The surface this antibody Fv covered on the acyl carrier protein from Burkholderiales was a short loop and the helices around it. The loop offered exposed backbone and a serine hydroxyl, while the helices mixed hydrophobic side chains with polar and acidic ones.

Target sequence: MTNTIDITETIQATCRELLKLPDLAPGEDFFDRGVSSLTVVELQLRIEEQLSLQVATSKLMAAPSIDGWANAYRDAASAA

Starting binder: VH: QVQLQESGPGLVKPSQTLSLTCSFSGFSLTNPLSIVGWIRQPSGKGLEWLAHIYLRDIIFYNPSLKSRLTISKDTSKNQVSLKITSVTAADTAVYFCAHISYDERAFDYWGQGTLVTVSS VL: DIQMTQSTSSLSASVGDRVTITCRASQSVYGYLNWYQQKPGKAVKLLIYYASSLQSGVPSRFSGSGSGTDYTLTISSLQQEDFATYFCQQAHILPFTFGQGTKLEIK

A model of the two together, with the target as the first chain:
Amino acid sequence: MTNTIDITETIQATCRELLKLPDLAPGEDFFDRGVSSLTVVELQLRIEEQLSLQVATSKLMAAPSIDGWANAYRDAASAA
Amino acid sequence: QVQLQESGPGLVKPSQTLSLTCSFSGFSLTNPLSIVGWIRQPSGKGLEWLAHIYLRDIIFYNPSLKSRLTISKDTSKNQVSLKITSVTAADTAVYFCAHISYDERAFDYWGQGTLVTVSS
Amino acid sequence: DIQMTQSTSSLSASVGDRVTITCRASQSVYGYLNWYQQKPGKAVKLLIYYASSLQSGVPSRFSGSGSGTDYTLTISSLQQEDFATYFCQQAHILPFTFGQGTKLEIK
Repeated sequence: MTNTIDITETIQATCRELLKLPDLAPGEDFFDRGVSSLTVVELQLRIEEQLSLQVATSKLMAAPSIDGWANAYRDAASAA
Repeated sequence: QVQLQESGPGLVKPSQTLSLTCSFSGFSLTNPLSIVGWIRQPSGKGLEWLAHIYLRDIIFYNPSLKSRLTISKDTSKNQVSLKITSVTAADTAVYFCAHISYDERAFDYWGQGTLVTVSS
Repeated sequence: DIQMTQSTSSLSASVGDRVTITCRASQSVYGYLNWYQQKPGKAVKLLIYYASSLQSGVPSRFSGSGSGTDYTLTISSLQQEDFATYFCQQAHILPFTFGQGTKLEIK
């Protein structure tokens, strides 16, 4: 159960820090908060370095929120 | 000094595959924030972004052409290539490669462009 | 897709004039708005990034402003070498899209 807490917490902390949005809610769309597509790729690379997991960029772009990414990375962790 | 230069076939017949190469210097695709992209401009018309590529082959295509585009890189040669399949006269354009700066979120350096004409 | 509109396709001006070129996005681009200069036979040049930041090597007579959906490029005192076509481009959401261009011509 550490991977569930670590995954969601890692994604939330990294998003809020890198995007400089400390109040970013887990369901909020990144692009509605003024994040650019290029920043989203940097965010993906940093999260994947920390988690040692990989998710297709297209899947992440389809659900661009803390919750959406947490679900995608939890799915990747289960498949490994 | 960042420099990019396109090379291409000049003339391509309809239904064939258009292949372009961007040779660059002054930056490396081993930098995770260095990006190379392709833009085209039909004669007397606006600019259209086609594709770009990052480290680890993270790739984005313009959805309007996605099924016909393939972008790839050869980091040992400092080259990025673009292929467009099943070309028509609508693909006649000047093709540019450009560096995309992550920090500026902009196409900060462009090649001179290469004209490709699709004609039977 | 975000549509970028430059309502003026051609603009006539004289050396020394103050010129303003406008660009409107179909939705907010959050300041991820760039301006480019294109001259025949030359590589496209980045002038302004992130709405108002001047690219290195670009003369200070160029400036950008705006927010949300409405952006402007201003040339404070037009020079002979500034006659060119100017494009805006949004970098908020893929696909990256460009305005149709504004050609600045000698009056």

All structures and binding changes described here were computed, and none was measured. Binder residues carry HC (heavy chain) or LC (light chain), and residues without a prefix belong to the target. Numbering runs sequentially along each chain. Each variant was made from, and compared with, the best design so far, called the parent sequence.

The first edit, HC I58Y, replaced a CDR-H2 isoleucine that rested against V41. Versus the parent sequence, the variant was predicted to bind far worse. It had no reliable bound structure, though the tyrosine may have been too bulky for this spot.

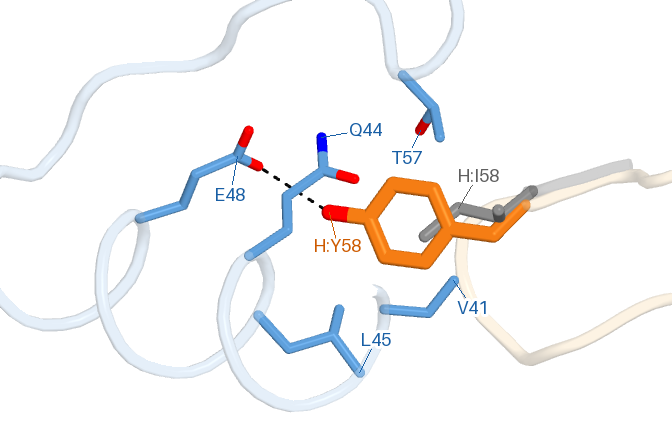
HC I58Y near V41, L45 and T57, with the old side chain gray, the new one orange and target residues blue. The close-ups each come from a single predicted structure, whose polar contacts are dashed; the text counts only contacts that most of the models share.

HC I58H and HC F60H together changed that isoleucine and the phenylalanine covering V41, T57 and M61. The binder bearing both was expected to engage the target far less tightly. Its placement was uncertain. Polar rings plausibly suited this largely hydrophobic patch poorly, but neither edit could be blamed alone.

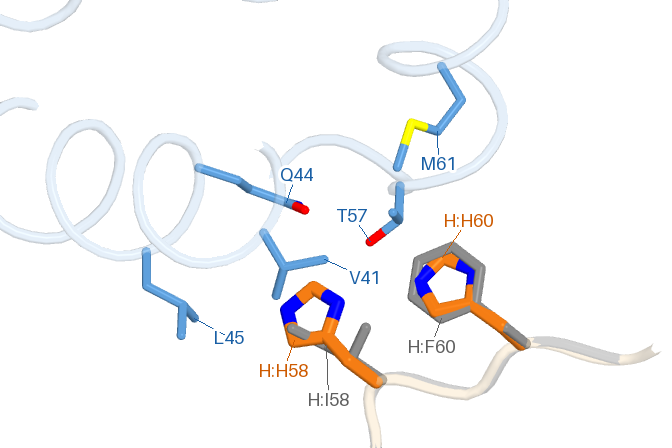
HC I58H and HC F60H overlaid on the parent pose, near V41, L45, T57 and M61.

HC Y54R and HC F60L altered two CDR-H2 aromatics, both touching V41 and the latter also T57 and M61. As a result, much predicted affinity was lost. No dependable pose emerged, although a charge beside V41 was one possible cause.

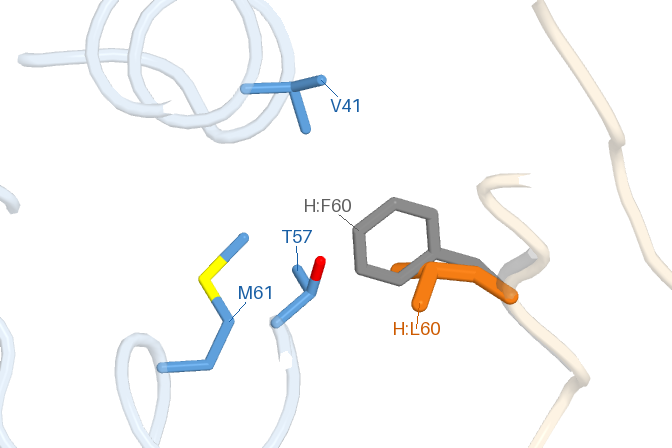
HC F60L overlaid on the parent pose, beside V41, T57 and M61.

HC Y102H replaced a CDR-H3 tyrosine that lay against L38, T39 and E42 and hydrogen-bonded to E42. In its presence, modelled binding appeared enhanced, and the edit was carried forward. The histidine gave up T39, kept the other contacts and added a hydrogen bond to the L38 backbone. The smaller ring, with a nitrogen on either side, may have bridged these polar groups more readily.

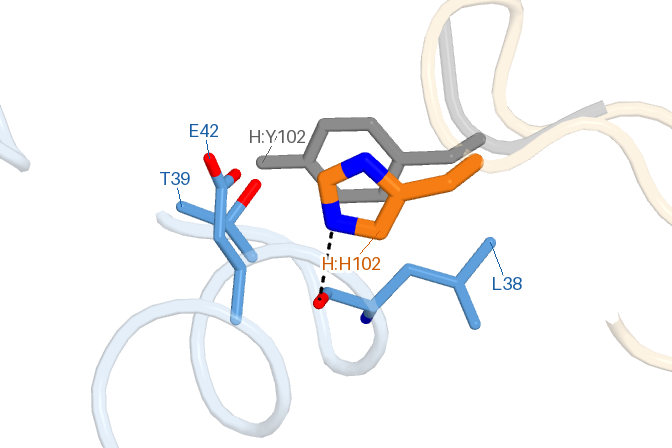
HC Y102H with L38, T39 and E42.

HC H102L removed that histidine from L38 and E42, while LC H92F replaced a CDR-L3 histidine that touched F31 and G34 and hydrogen-bonded to the F31 and V35 backbones and to S37. For this variant, computed binding deteriorated sharply. It could not be placed with confidence. Neither new side chain could form hydrogen bonds, a likely cost at either site.

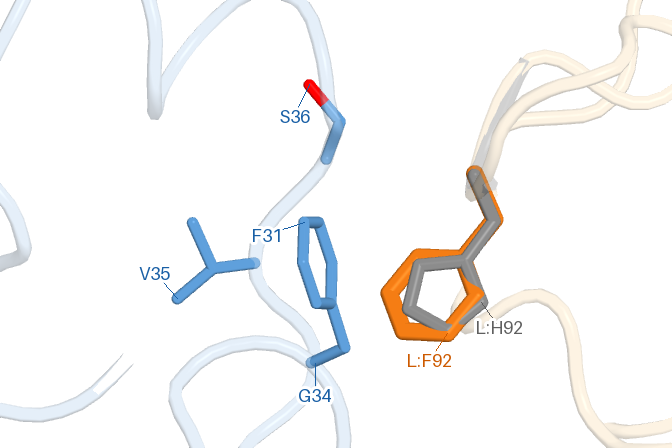
LC H92F overlaid on the parent pose, beside F31, G34, V35 and S36.

HC E104L changed a CDR-H3 glutamate with no lasting target contact. Compared with the parent sequence, it was predicted to roughly preserve affinity, and it was not kept. The leucine also stayed clear of the target, presumably why removing the charge mattered little.

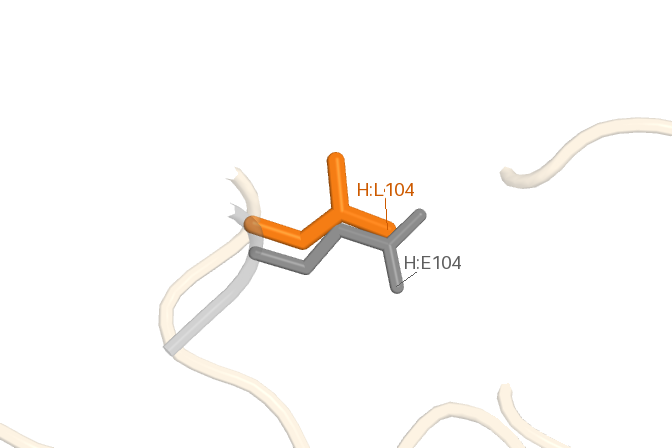
HC E104L, with no target residue close enough to draw.

HC Y54A cut the tyrosine lying on V41 down to a methyl group. Versus the parent sequence, it was predicted to bind far worse. No convincing complex was found. Since nothing else changed, the result suggested that a large ring here supplied important packing.

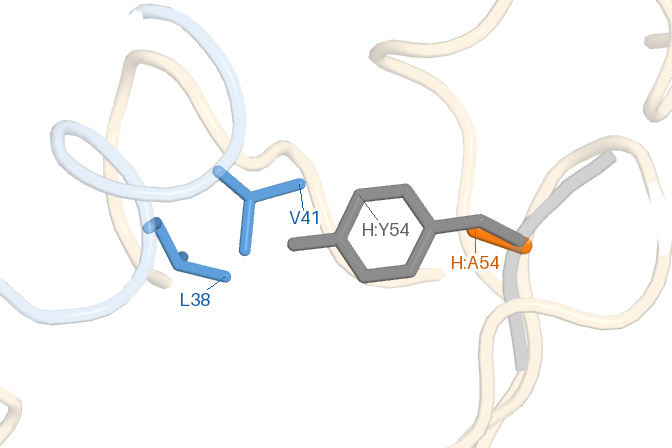
HC Y54A overlaid on the parent pose, near L38 and V41.

LC Y30S shortened a CDR-L1 tyrosine that covered G34 and hydrogen-bonded to the D32 backbone. The binder bearing it was expected to hold the target far less tightly. Its pose was unresolved, but serine's hydroxyl probably could not reach as far, and no ring remained to cover the glycine.

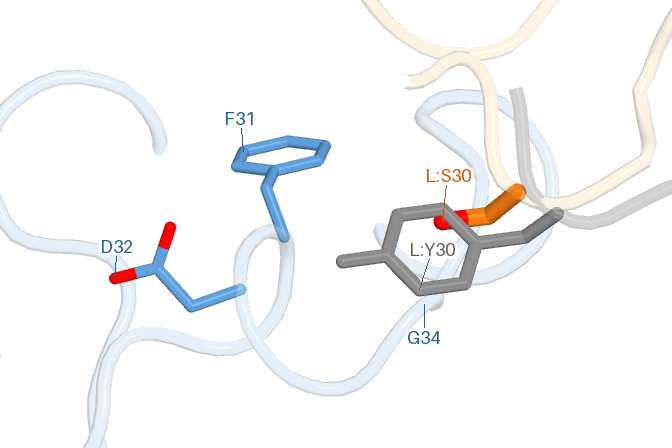
LC Y30S with F31, D32 and G34.

HC R56H replaced a CDR-H2 arginine that lay along L45 and Q54 and formed a salt bridge with E48. As a result, predicted affinity was lost. The histidine made no persistent contact, probably because it lacked arginine's reach and dependable positive charge.

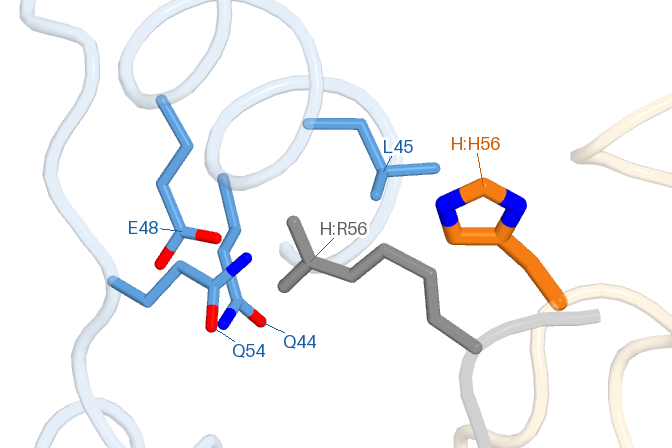
HC R56H near Q44, L45, E48 and Q54.

LC L94Y changed a CDR-L3 leucine that touched S37 and hydrogen-bonded to it through its own backbone. With the tyrosine present, computed binding appeared enhanced, and the edit joined the parent sequence. The S37 contacts stayed the same, while HC R56 stopped touching L45, so the contacts did not explain the gain.

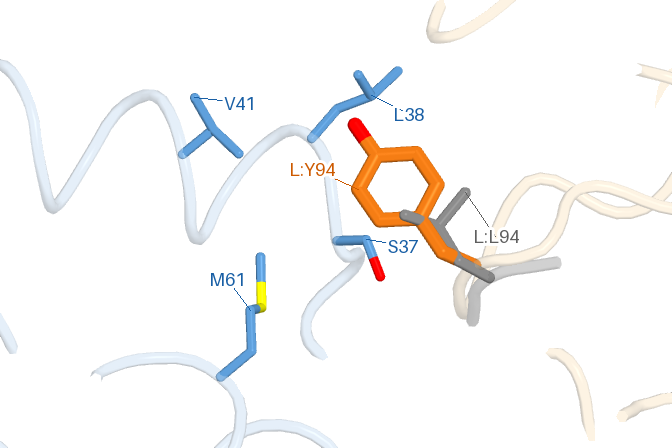
LC L94Y with S37, L38, V41 and M61.

HC P32G replaced a CDR-H1 proline that only grazed L45. For this variant, modelled binding persisted about unchanged, and the parent sequence stood. Glycine made no regular contact, suggesting that neither the graze nor proline's rigidity contributed much.

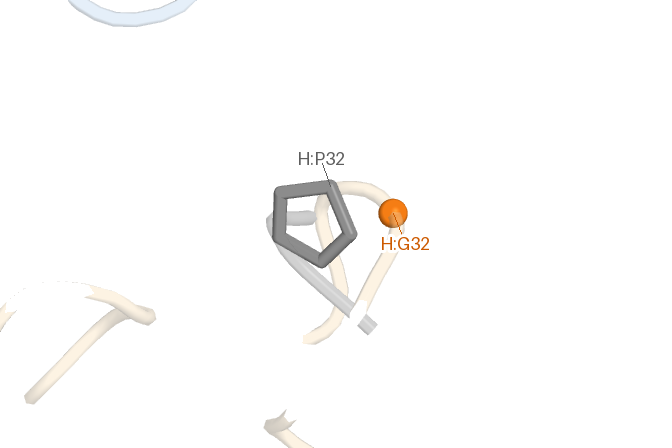
HC P32G, with no target residue within drawing distance.

HC L33F enlarged a CDR-H1 leucine that brushed E42 and L45, while HC I58G removed a side chain then resting on L45 and T57. Compared with the parent sequence, the pair was predicted to reduce affinity. The phenylalanine settled against E42, and the glycine scarcely reached T57. Lost isoleucine packing was a plausible cause, though the edits were not separated.

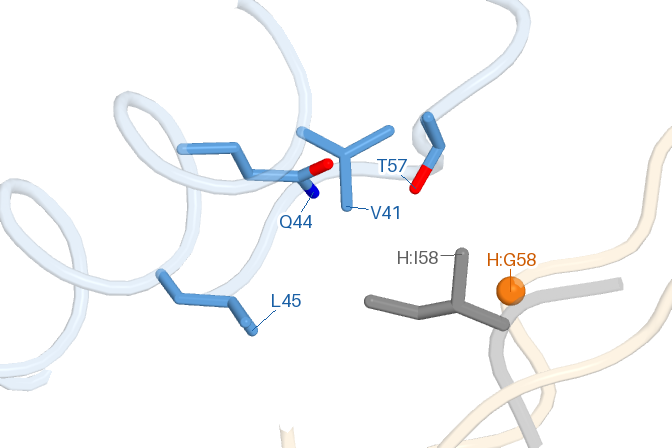
HC I58G near V41, Q44, L45 and T57.

HC R105H replaced a CDR-H3 arginine that leaned on L38 and hydrogen-bonded to T39. Versus the parent sequence, it was predicted to bind better, and it was retained. Histidine kept both contacts and added a hydrogen bond to S36, although bonds from LC Y32 to the G34 backbone and from the LC H92 backbone to S37 dropped out. A compact polar ring may have fitted the neighbouring hydroxyls better.

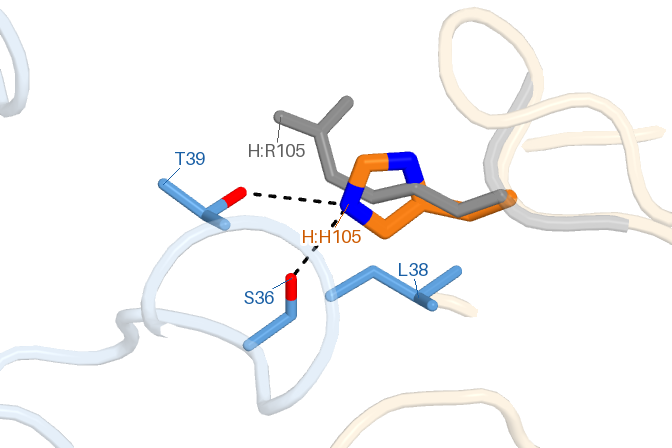
HC R105H with S36, L38 and T39.

HC F60L, now alone, changed the phenylalanine spanning V41, T57 and M61. The binder bearing it was expected to engage the target about as tightly as the parent sequence, and the edit was not adopted. Leucine touched only T57, while HC L33 left E42 and HC I58 left T57. The light chain possibly compensated, as LC Y94 reached M61 and LC H92 regained packing with F31 and its bond to S37. This tolerance pointed toward HC Y54R as the costly edit in the earlier pairing, although the parent sequence had since changed.

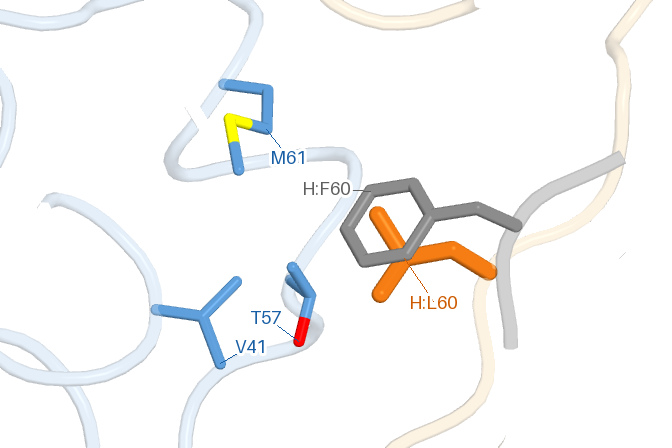
HC F60L beside V41, T57 and M61.

LC Y30L replaced the tyrosine that covered G34 and bonded to the D32 backbone. As a result, a great deal of predicted affinity was lost. Leucine still touched G34, and LC Y32 recovered its bond to that glycine's backbone, but the D32 bond was gone. Together with the serine variant, this suggested that the site needed both tyrosine's reach and its hydroxyl.

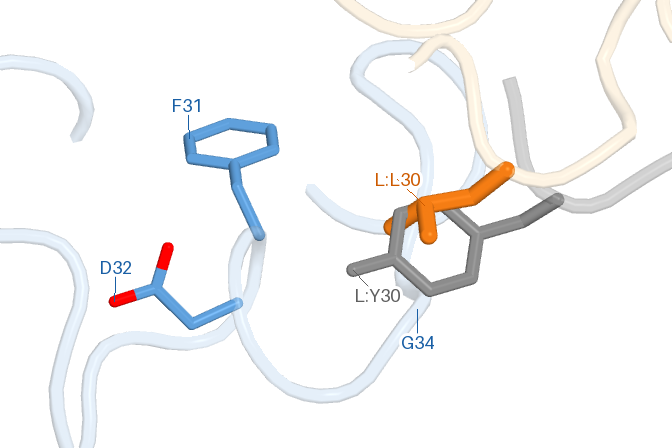
LC Y30L with F31, D32 and G34.

HC Y54W enlarged the ring on V41, and LC Y94L restored leucine where tyrosine touched and hydrogen-bonded to S37. In the presence of both, modelled binding appeared enhanced, and both were kept. Tryptophan spread across L38, V41 and L45, and leucine preserved the S37 contacts. LC Y32 gained a bond to the G34 backbone, while HC H102 lost its L38 backbone bond and its packing against L38 and E42. Broader hydrophobic coverage was the likelier explanation, since tyrosine had earlier outperformed leucine at LC position 94, but tryptophan was never tested alone.

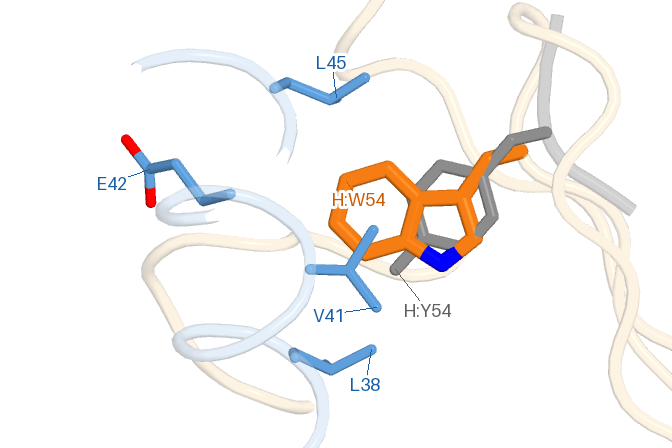
HC Y54W with L38, V41, E42 and L45.

This last variant was the best overall, differing from the start by HC Y54W, HC Y102H and HC R105H. It was predicted to bind far better than the starting binder, through a confidently modelled interface.

Final binder: VH: QVQLQESGPGLVKPSQTLSLTCSFSGFSLTNPLSIVGWIRQPSGKGLEWLAHIWLRDIIFYNPSLKSRLTISKDTSKNQVSLKITSVTAADTAVYFCAHISHDEHAFDYWGQGTLVTVSS VL: DIQMTQSTSSLSASVGDRVTITCRASQSVYGYLNWYQQKPGKAVKLLIYYASSLQSGVPSRFSGSGSGTDYTLTISSLQQEDFATYFCQQAHILPFTFGQGTKLEIK

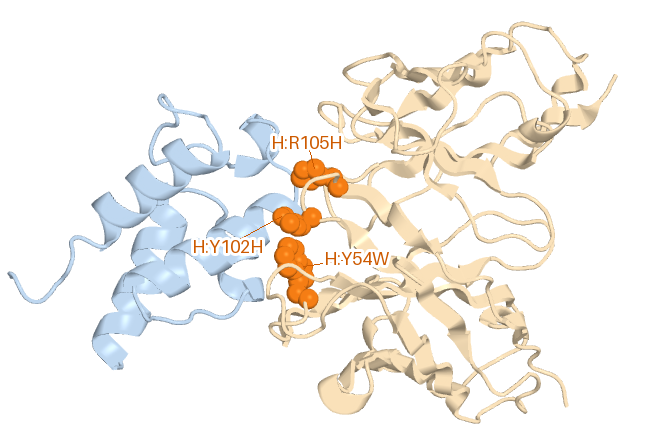
The final complex, with the target pale blue, the binder pale orange and side chains that differ from the start as orange spheres.

On the helical patch of L38, V41, L45, T57 and M61, the predictions favored hydrophobic cover: a large aromatic at HC 54, a medium aliphatic such as isoleucine at HC 58, and phenylalanine or leucine at HC 60, with a long arginine at HC 56 on the rim. Near S36, T39 and E42 they favored histidines at HC 102 and HC 105, although HC H102 had no steady contact in the final model. Along the stretch from F31 to S37, they favored side chains that hydrogen-bond to exposed backbone, particularly LC Y30 and probably LC H92. LC 94 held S37 through its backbone as either leucine or tyrosine, and the edits at HC 32 and HC 104 made little difference. The predictions argued against a small or charged residue at HC 54, tyrosine at HC 58, and shorter side chains at HC 56 or LC 30. Less certainly, because the edits came in pairs, they also argued against polar rings or glycine over the hydrophobic patch, and against nonpolar replacements for HC H102 and LC H92.